Student: The target is an acylphosphatase from unclassified Candidatus Hydrogenedentes: MFDVLHVVVSGRVQGVGFRYAAHAEAVSLGLTGWIRNRADGSVEARFEGARNPLEQILAWCRQGPAWASVTGVVHEWSHAENKHETFEIRR

The starting binder is: MSELYLDIELDEEEADDRVSYILNVFRALNGDSDSVVGEERSSSGDGKVRVLLRFRIDSEEALERFKEFLEDINEYLESEGEPPIIWYVR

Modelled complex:
């Protein structure tokens, strides 16, 4: 059983390297899952792992990387019996 | 192995944050913190600095991902009318 954090990040978050920076952060924290651009300009991600690393990447998402301007983060917590093998950047 | 050269013009007040961001992404993709083989900075005037970075890239996957990252940033820079990151591989 793993904790799951699902986020939707709003603001100037596409075209600023957000997905690649999030991938770097997720790998550093030992998290799996995926991240993608949504058609409405937001970035959607699923992070899977232990609660403490997940809280850390949530805080990271609220700050965002340089060039990004995060205006909102909507998140939900859940649980899963299976997780992805890696952290994937989806198109 | 490939070497990637990167030339970017940044506001002086933001240069440290922007360079740190680029370096952090590179290191995560390449997996080696010692692969940044050079950094030079010079004033380009009007509160701007020109930063030249040289990277050693150990894998085609890391190179492809880093290129995608740079192009993502360039889409933003172009939309703002700012000079793009100039980069090339040898």
């Amino acid at each position: 059983m793993f904790d799951v954090l699902h986020v939707v990040v709003s603001g100037r978050v596409q075209g600023v390297g957000f997905r690649y920076a999030a991938h770097a952060e997720a790998v550093s924290l030992g998290l799996t899952g995926w991240i993608r651009n949504r058609a409405d300009g937001s970035v959607e991600a699923r992070f899977e792992g232990a609660r403490n690393p997940l809280e850390q990447i949530l805080a990271w998402c609220r700050q965002g990387p340089a060039w990004a301007s995060v205006t909102g983060v909507v998140h939900e917590w859940s649980h899963a019996e299976n997780k992805h093998e890696t952290f994937e950047i989806r198109r | 192995m490939s070497e990637l050269y990167l030339d970017i013009e940044l506001d002086e007040e933001e240069a440290d944050d922007r360079v740190s961001y680029i370096l952090n992404v590179f290191r995560a993709l390449n997996g080696d913190s010692d692969s940044v083989v050079g950094e030079e900075r010079s004033s380009s005037g009007d509160g701007k600095v020109r930063v030249l970075l040289r990277f050693r890239i150990d894998s085609e996957e890391a190179l492809e991902r880093f290129k995608e990252f740079l192009e993502d940033i360039n889409e933003y820079l172009e939309s703002e009318g700012e000079p793009p990151i100039i980069w090339y591989v040898r």

Tutor: Every structure and every effect on binding here is a computational prediction, not a measurement.

Student: In the first round, rate binder tyrosine 21 to phenylalanine: helps, hurts, or neutral?

Tutor: It is predicted to hurt. In the binder's first helix, Tyr21 hydrogen-bonds to the backbone of target Val16 and Gly17 and lies against target Ala21, Pro65, Ala66 and Trp67. The variant has no reliable placement, perhaps because a bulky ring fits poorly without its hydroxyl anchor. Tyrosine stays.

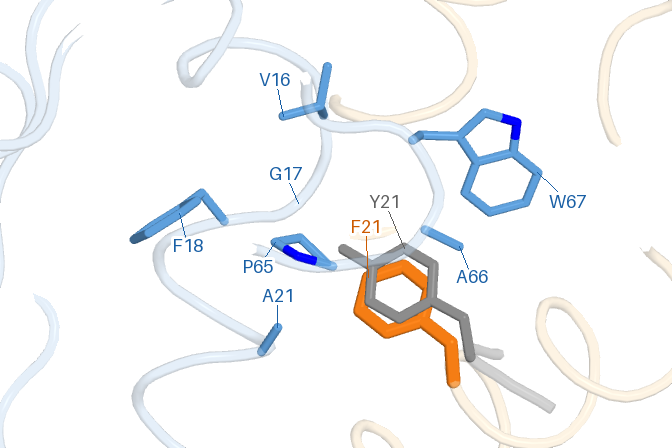
Tyrosine 21 to phenylalanine near target Val16, Gly17 and Trp67, with the old side chain gray, the new one orange and the target blue. In every panel, a dashed line is a polar contact in that particular model; some don't hold up in repeat predictions, and the text doesn't count them.

Student: Do arginine 18 to glycine and glutamate 68 to phenylalanine make the binder stickier?

Tutor: No, far less sticky in the prediction. Arg18, in the first helix, rests on target Ala66 and Trp67; Glu68, in the second, touches target Tyr20 and forms a salt bridge with target Arg91. Glycine removes a side chain and phenylalanine a charge, so either could explain the uncertain docking. Both are dropped.

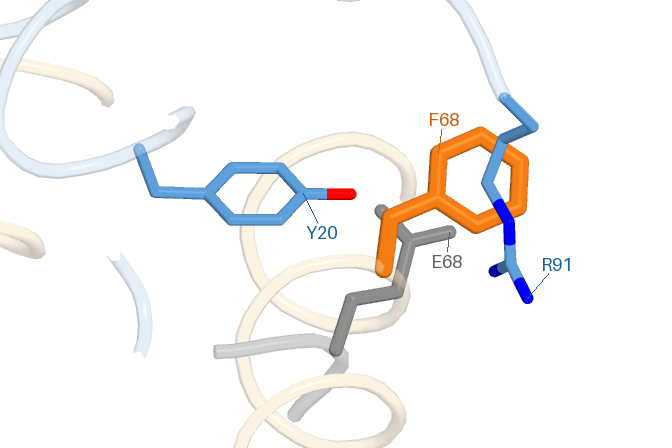
Glutamate 68 to phenylalanine beside target Tyr20 and Arg91.

Student: Would phenylalanine 69 to arginine with tyrosine 76 to lysine be a step backward?

Tutor: Yes, modelled binding worsens sharply, with no dependable arrangement. Both rings belong to the second helix: Phe69 covers target Gly17 and Tyr20, while Tyr76 meets target Arg12, Val16 and Trp67. Flexible positive side chains probably replace that packing poorly, though their effects cannot be separated.

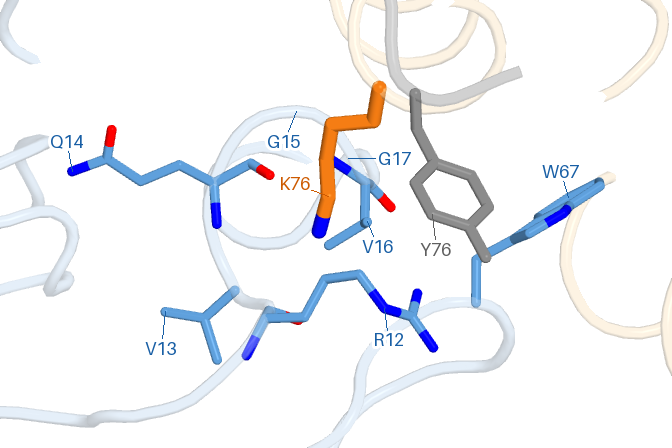
Tyrosine 76 to lysine, overlaid on the earlier pose near target Arg12, Val16 and Trp67.

Student: Isoleucine 73 to serine would impair recognition of the target. True?

Tutor: True, predicted recognition is badly impaired. Ile73 reaches from the second helix to target Val16 and Trp67. Small, polar serine likely leaves that greasy space unfilled, and the binder finds no convincing position.

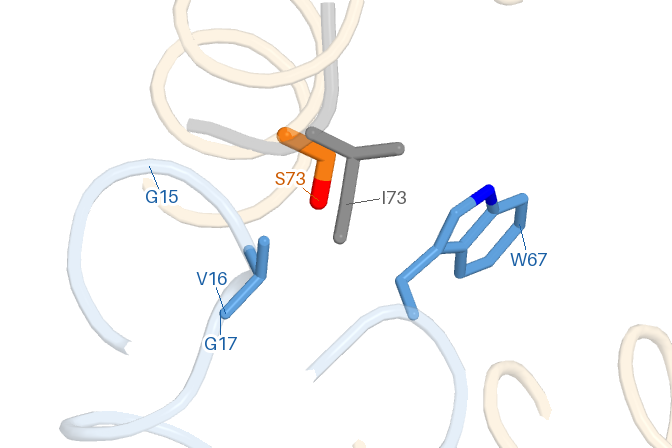
Isoleucine 73 to serine, overlaid on the earlier pose near target Val16 and Trp67.

Student: Would tyrosine 21 to valine with aspartate 32 to methionine be preferred over the starting design?

Tutor: Yes, it is predicted to bind better and becomes the current lead. Val21 keeps only target Pro65 and Trp67, so tyrosine's hydrogen bonds are dispensable here. Loop position 32 has no steady contact before or after. Binder Ile8 also loses its packing on target Trp67, and binder Asp72 its packing on target Gly17. These losses don't explain the gain, and neither mutation can take sole credit.

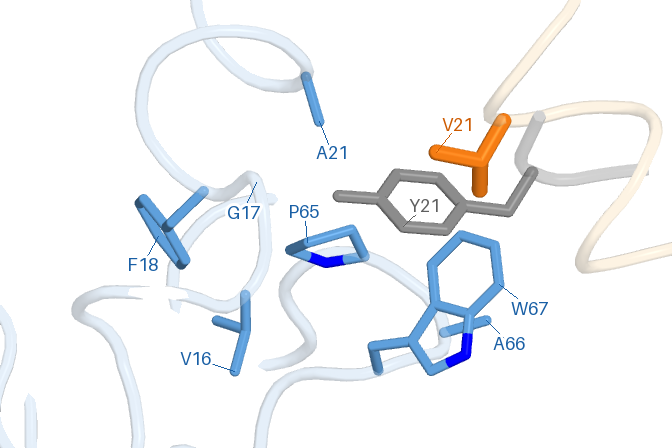
Tyrosine 21 to valine near target Val16, Gly17, Pro65 and Trp67.

Student: How does valine 25 to phenylalanine rate: helpful, harmful or neutral?

Tutor: Very harmful, by prediction. Val25, in the first helix, nestles against target Tyr20 and Ala21. No trustworthy complex emerges with phenylalanine, suggesting too little room for a ring.

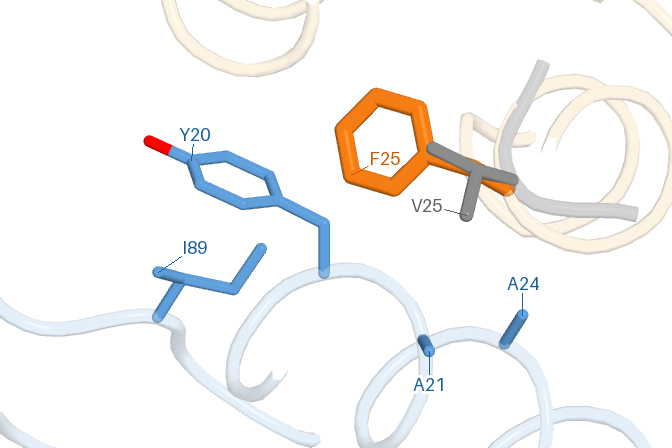
Valine 25 to phenylalanine, overlaid on the earlier pose near target Tyr20 and Ala21.

Student: Is the binder stickier with arginine 65 to phenylalanine and aspartate 72 to methionine?

Tutor: No, it is expected to be much less sticky, and its placement is unclear. On the second helix, Arg65 hydrogen-bonds to the backbone of target Ile89, while Asp72 touches target Gly15 and pairs with target Arg19. Neither nonpolar replacement can reproduce those polar links, and either loss may matter.

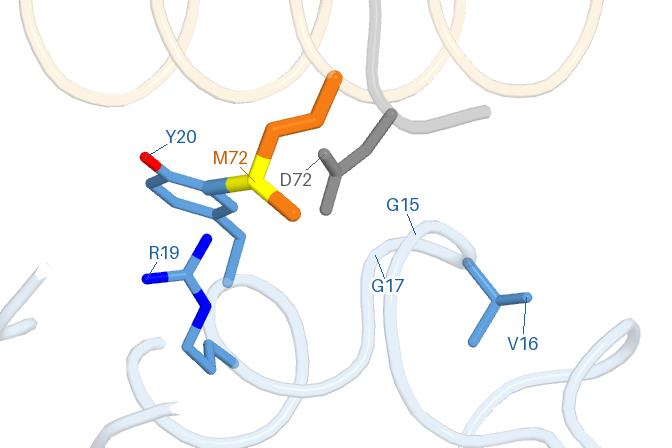
Aspartate 72 to methionine near target Gly15 and Arg19.

Student: Are isoleucine 8 to proline and tyrosine 76 to tryptophan a step backward?

Tutor: Yes, a large one in the prediction, leaving no settled pose. Ile8 only grazes target Trp67 in the current lead, but proline could disrupt the first strand, where it sits. Tryptophan may also crowd the space Tyr76 fills against target Arg12, Val16 and Trp67.

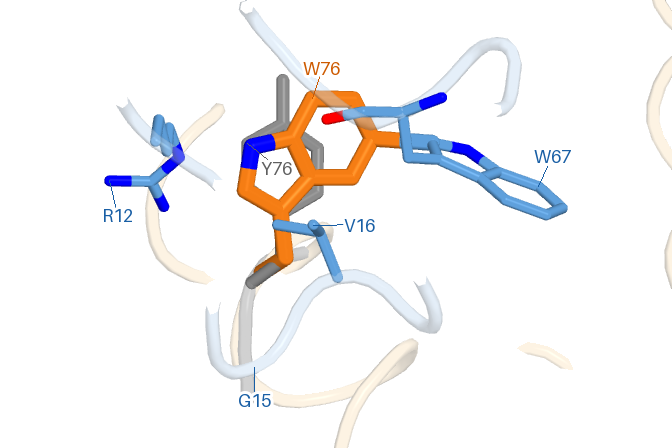
Tyrosine 76 to tryptophan near target Arg12, Val16 and Trp67.

Student: Arginine 18 to lysine with phenylalanine 26 to alanine would impair recognition. True?

Tutor: Not true; predicted recognition improves, and both join the current lead. Lys18 keeps arginine's charge and its contacts with target Ala66 and Trp67. Position 26, also in the first helix, has no steady contact either way. Binder Ile8 regains target Trp67 and binder Met32 now meets target Val27, so the pair may let the binder settle more closely.

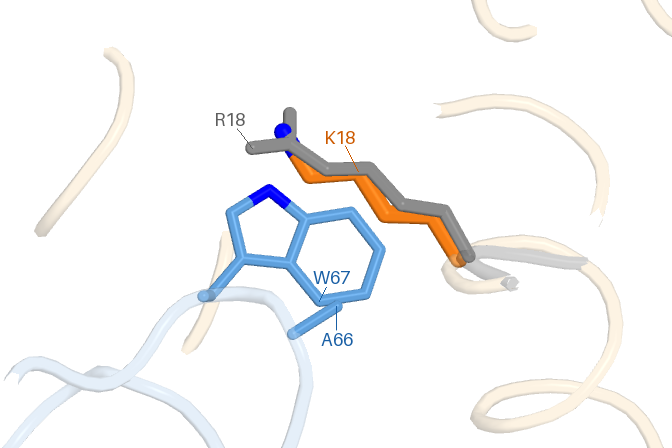
Arginine 18 to lysine beside target Ala66 and Trp67.

Student: Would lysine 18 to valine with alanine 28 to asparagine be preferred over the current lead?

Tutor: No, the current lead is predicted to bind far better. Shorter Val18 keeps target Trp67 but loses Ala66, while Asn28, in the first helix, still touches target Ala24. Binder Asp72 gains a hydrogen bond to the backbone of target Val16, but binder Ile8, Met32 and Arg65 lose their holds on target Trp67, Val27 and Ile89. Either mutation might shift the fit.

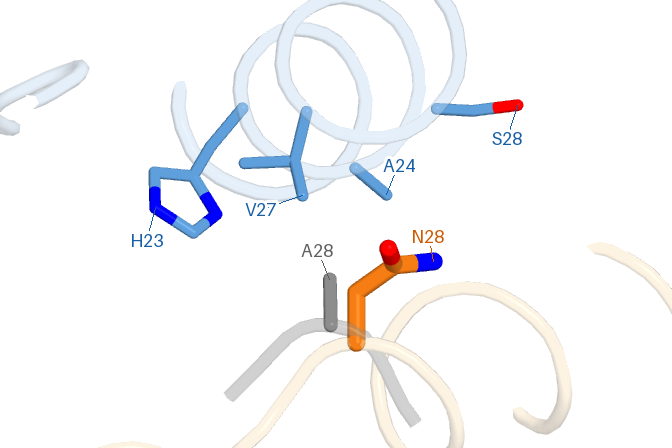
Alanine 28 to asparagine near target Ala24 and Val27.

Student: Rate aspartate 17 to alanine with glutamate 68 to aspartate.

Tutor: Neutral in the prediction, so the current lead stays. Position 17, in the first helix, just brushes target Ala66 either way. Asp68 still touches target Tyr20 but lacks glutamate's hydrogen bond to it and the salt bridge with target Arg91. Binder Arg65 loses its bond to target Ile89 but also its proximity to the like-charged Arg91, and binder Asp72 gains contact with Tyr20. These changes may offset one another.

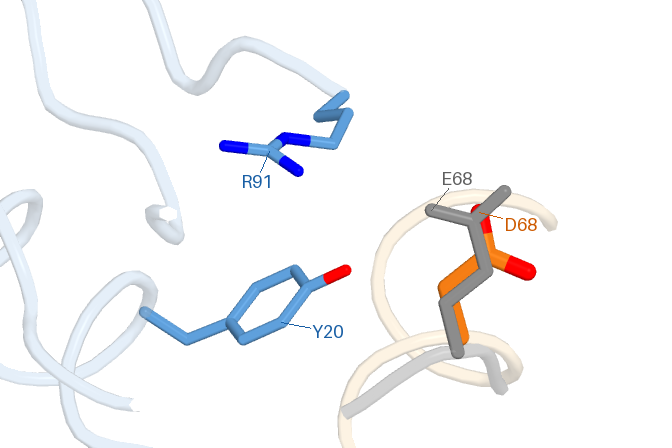
Glutamate 68 to aspartate beside target Tyr20 and Arg91.

Student: Does asparagine 24 to arginine make the binder stickier?

Tutor: Yes, it is modelled as stickier and enters the current lead. From the first helix, Asn24 hardly reaches target Ala24, whereas long, positive arginine forms a salt bridge with target Glu25. That pairing plausibly explains the gain, though binder Asp72 also picks up contact with target Tyr20.

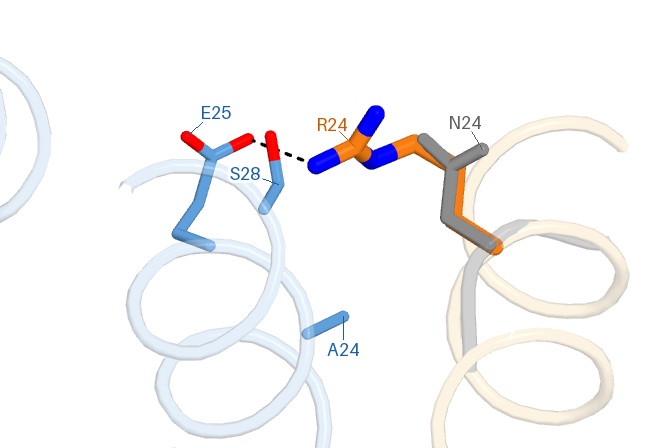
Asparagine 24 to arginine near target Ala24, Glu25 and Ser28.

Student: Would leucine 29 to glutamate with aspartate 72 to arginine set the binder back?

Tutor: Yes, computed binding worsens greatly, without a credible pose. Asp72 touches target Gly15 and Tyr20, hydrogen-bonds to the backbone of Gly17 and pairs with Arg19. Reversing its charge probably turns that attraction into repulsion. Glu29 may contribute by putting a charge where leucine, in the first helix, skims target His23 and Ile89.

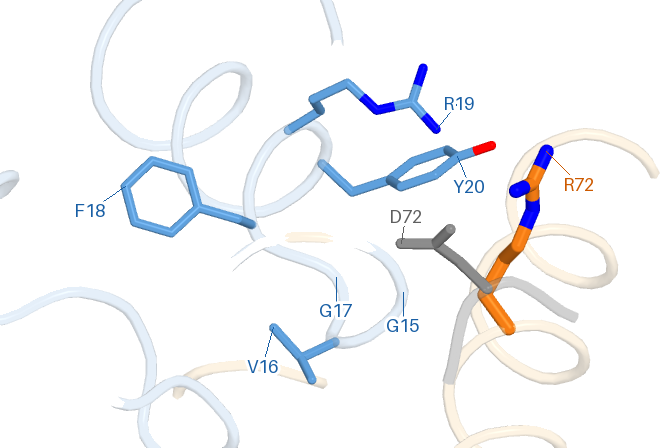
Aspartate 72 to arginine near target Gly17, Arg19 and Tyr20.

Student: True or false: aspartate 46 to asparagine would impair recognition?

Tutor: False; predicted recognition stays steady. This loop position has no lasting target contact with either side chain, so its charge seems to matter little. The current lead keeps aspartate.

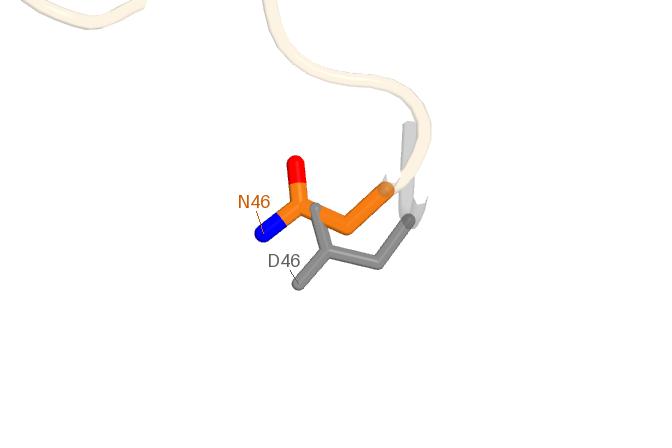
Aspartate 46 to asparagine, with no target residue close enough to draw.

Student: Would isoleucine 57 to leucine with glutamate 75 to glutamine be preferred over the current lead?

Tutor: Yes, it is expected to bind better, and both are carried forward. Loop position 57 has no steady target contact before or after. In the second helix, Glu75 has none either, while uncharged Gln75 lightly touches target Gly15. So faint a contact hardly explains the improvement.

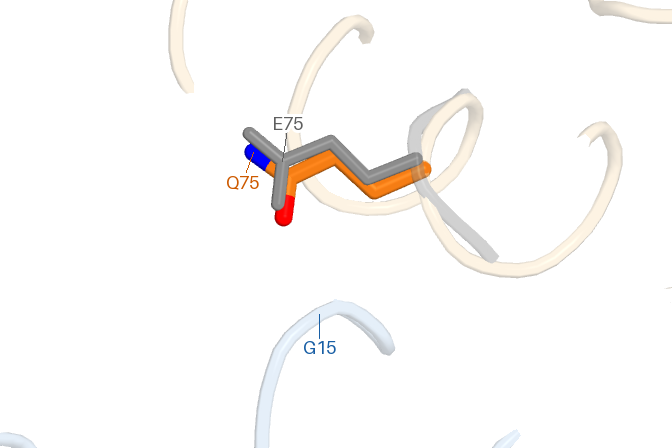
Glutamate 75 to glutamine beside target Gly15.

Student: Do lysine 18 to arginine and leucine 29 to threonine help, hurt or do neither?

Tutor: They are predicted to hurt badly. Arg18 keeps target Trp67 but loses Ala66, and Thr29 gives up leucine's light contact with target His23 and Ile89. Binder Arg65 moves from target Ile89 and Arg91 onto Tyr20, and binder Glu68 loses its hydrogen bond to Tyr20. Arginine reaches Ala66 in the starting design, so its effect may depend on its surroundings.

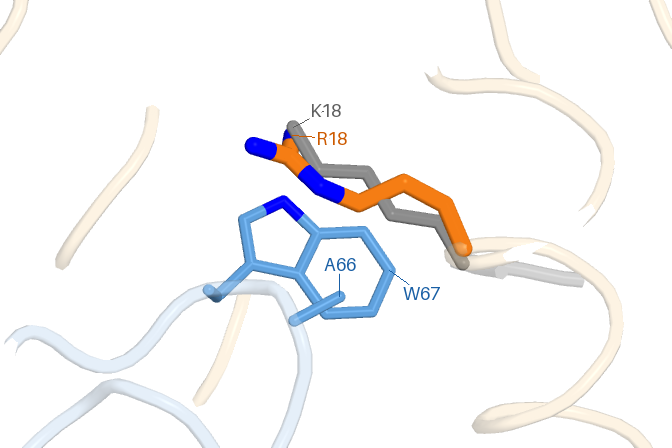
Lysine 18 to arginine beside target Ala66 and Trp67.

Student: Does phenylalanine 69 to isoleucine give a stickier binder?

Tutor: No, a far less sticky one in the prediction, with no clear docking position. Isoleucine is hydrophobic too, but branched, so lying against target Gly17 and Tyr20 seems to need the flat ring.

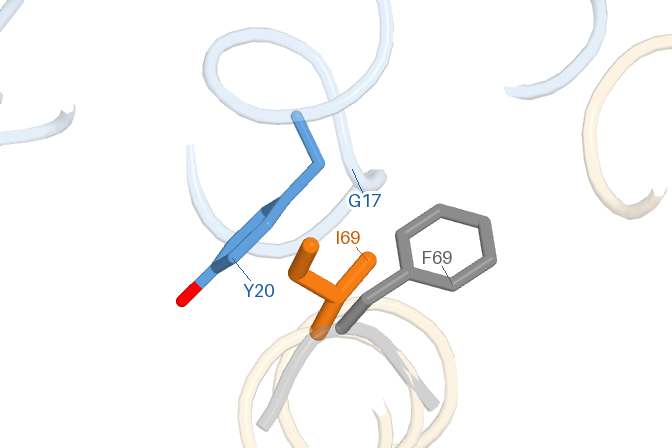
Phenylalanine 69 to isoleucine, overlaid on the earlier pose near target Gly17 and Tyr20.

Student: Would glutamate 68 to aspartate with serine 79 to glutamate be a step backward?

Tutor: No, predicted binding stands still, and neither is kept. Asp68 again touches target Tyr20 without the hydrogen bond or the salt bridge to target Arg91. Binder Arg65 is no longer near Arg91, perhaps compensating through less repulsion. Position 79, in the second helix, makes no steady contact either way.

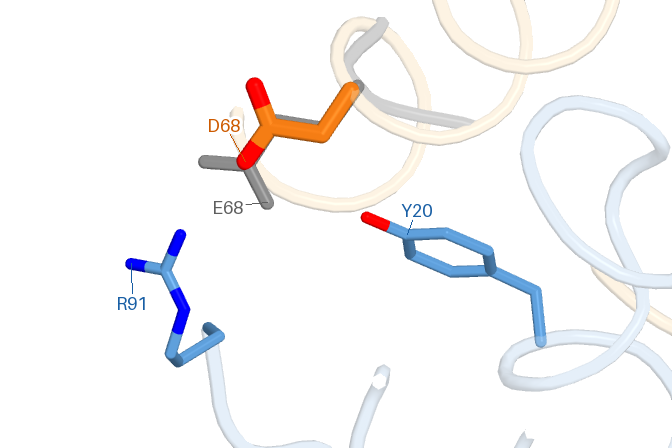
Glutamate 68 to aspartate near target Tyr20 and Arg91.

Student: Arginine 65 to aspartate with isoleucine 73 to tyrosine would impair recognition. True?

Tutor: True, modelled recognition is severely impaired and the placement unreliable. Aspartate removes a positive charge near target Arg91 but cannot donate arginine's hydrogen bond to the backbone of target Ile89. Tyrosine may be too large for isoleucine's space against target Val16 and Trp67. Either could be responsible.

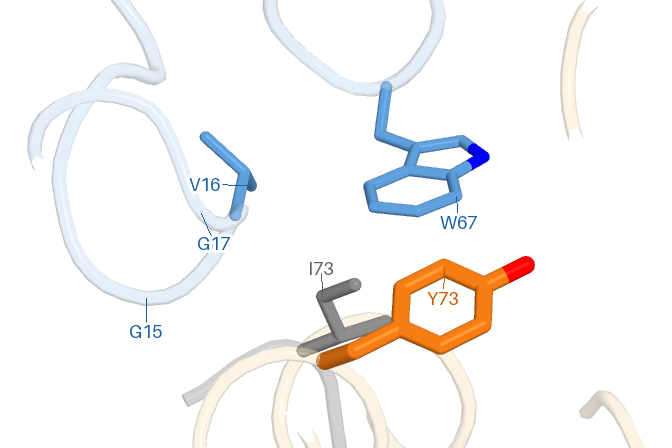
Isoleucine 73 to tyrosine, near target Val16 and Trp67.

Student: Which design is best overall?

Tutor: The one carrying Lys18, Val21, Arg24, Ala26, Met32, Leu57 and Gln75. It has a confidently modelled interface and is predicted to bind far better than the start: MSELYLDIELDEEEADDKVSVILRVARALNGMSDSVVGEERSSSGDGKVRVLLRFRLDSEEALERFKEFLEDINQYLESEGEPPIIWYVR

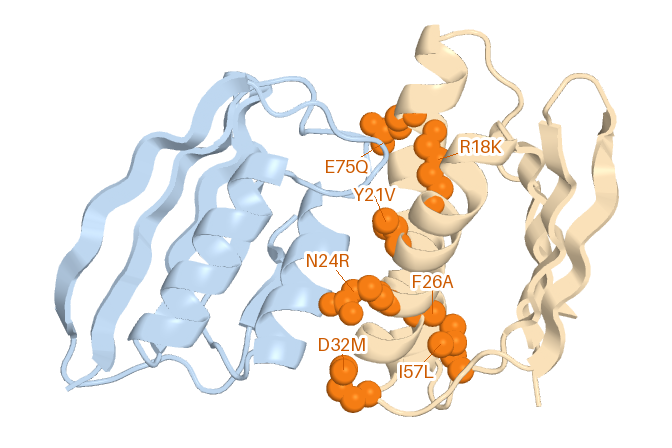
The final complex, with the target pale blue, the binder pale orange and side chains that differ from the start as orange spheres.

Student: What does this target want from a binder?

Tutor: The predictions favor close nonpolar packing around target Trp67, supplied by binder Ile8, Val21, Ile22, Ile73, Tyr76 and the long side chain of Lys18. They favor compact Val25 against target Tyr20 and Ala21, and a flat ring at binder position 69 over target Gly17 and Tyr20.

Around that packing, they favor complementary charges: binder Asp72 with target Arg19 and the nearby backbone, and binder Arg24 with target Glu25. Binder position 68 accepts either acidic residue in the pairs tried.

They disfavor bulk at binder position 25, a small polar residue at 73, and replacing the ring at 69. With less certainty, because those mutations come in pairs, they also argue against removing the acid at 72, replacing Tyr76 or Arg65, and putting proline in the first strand.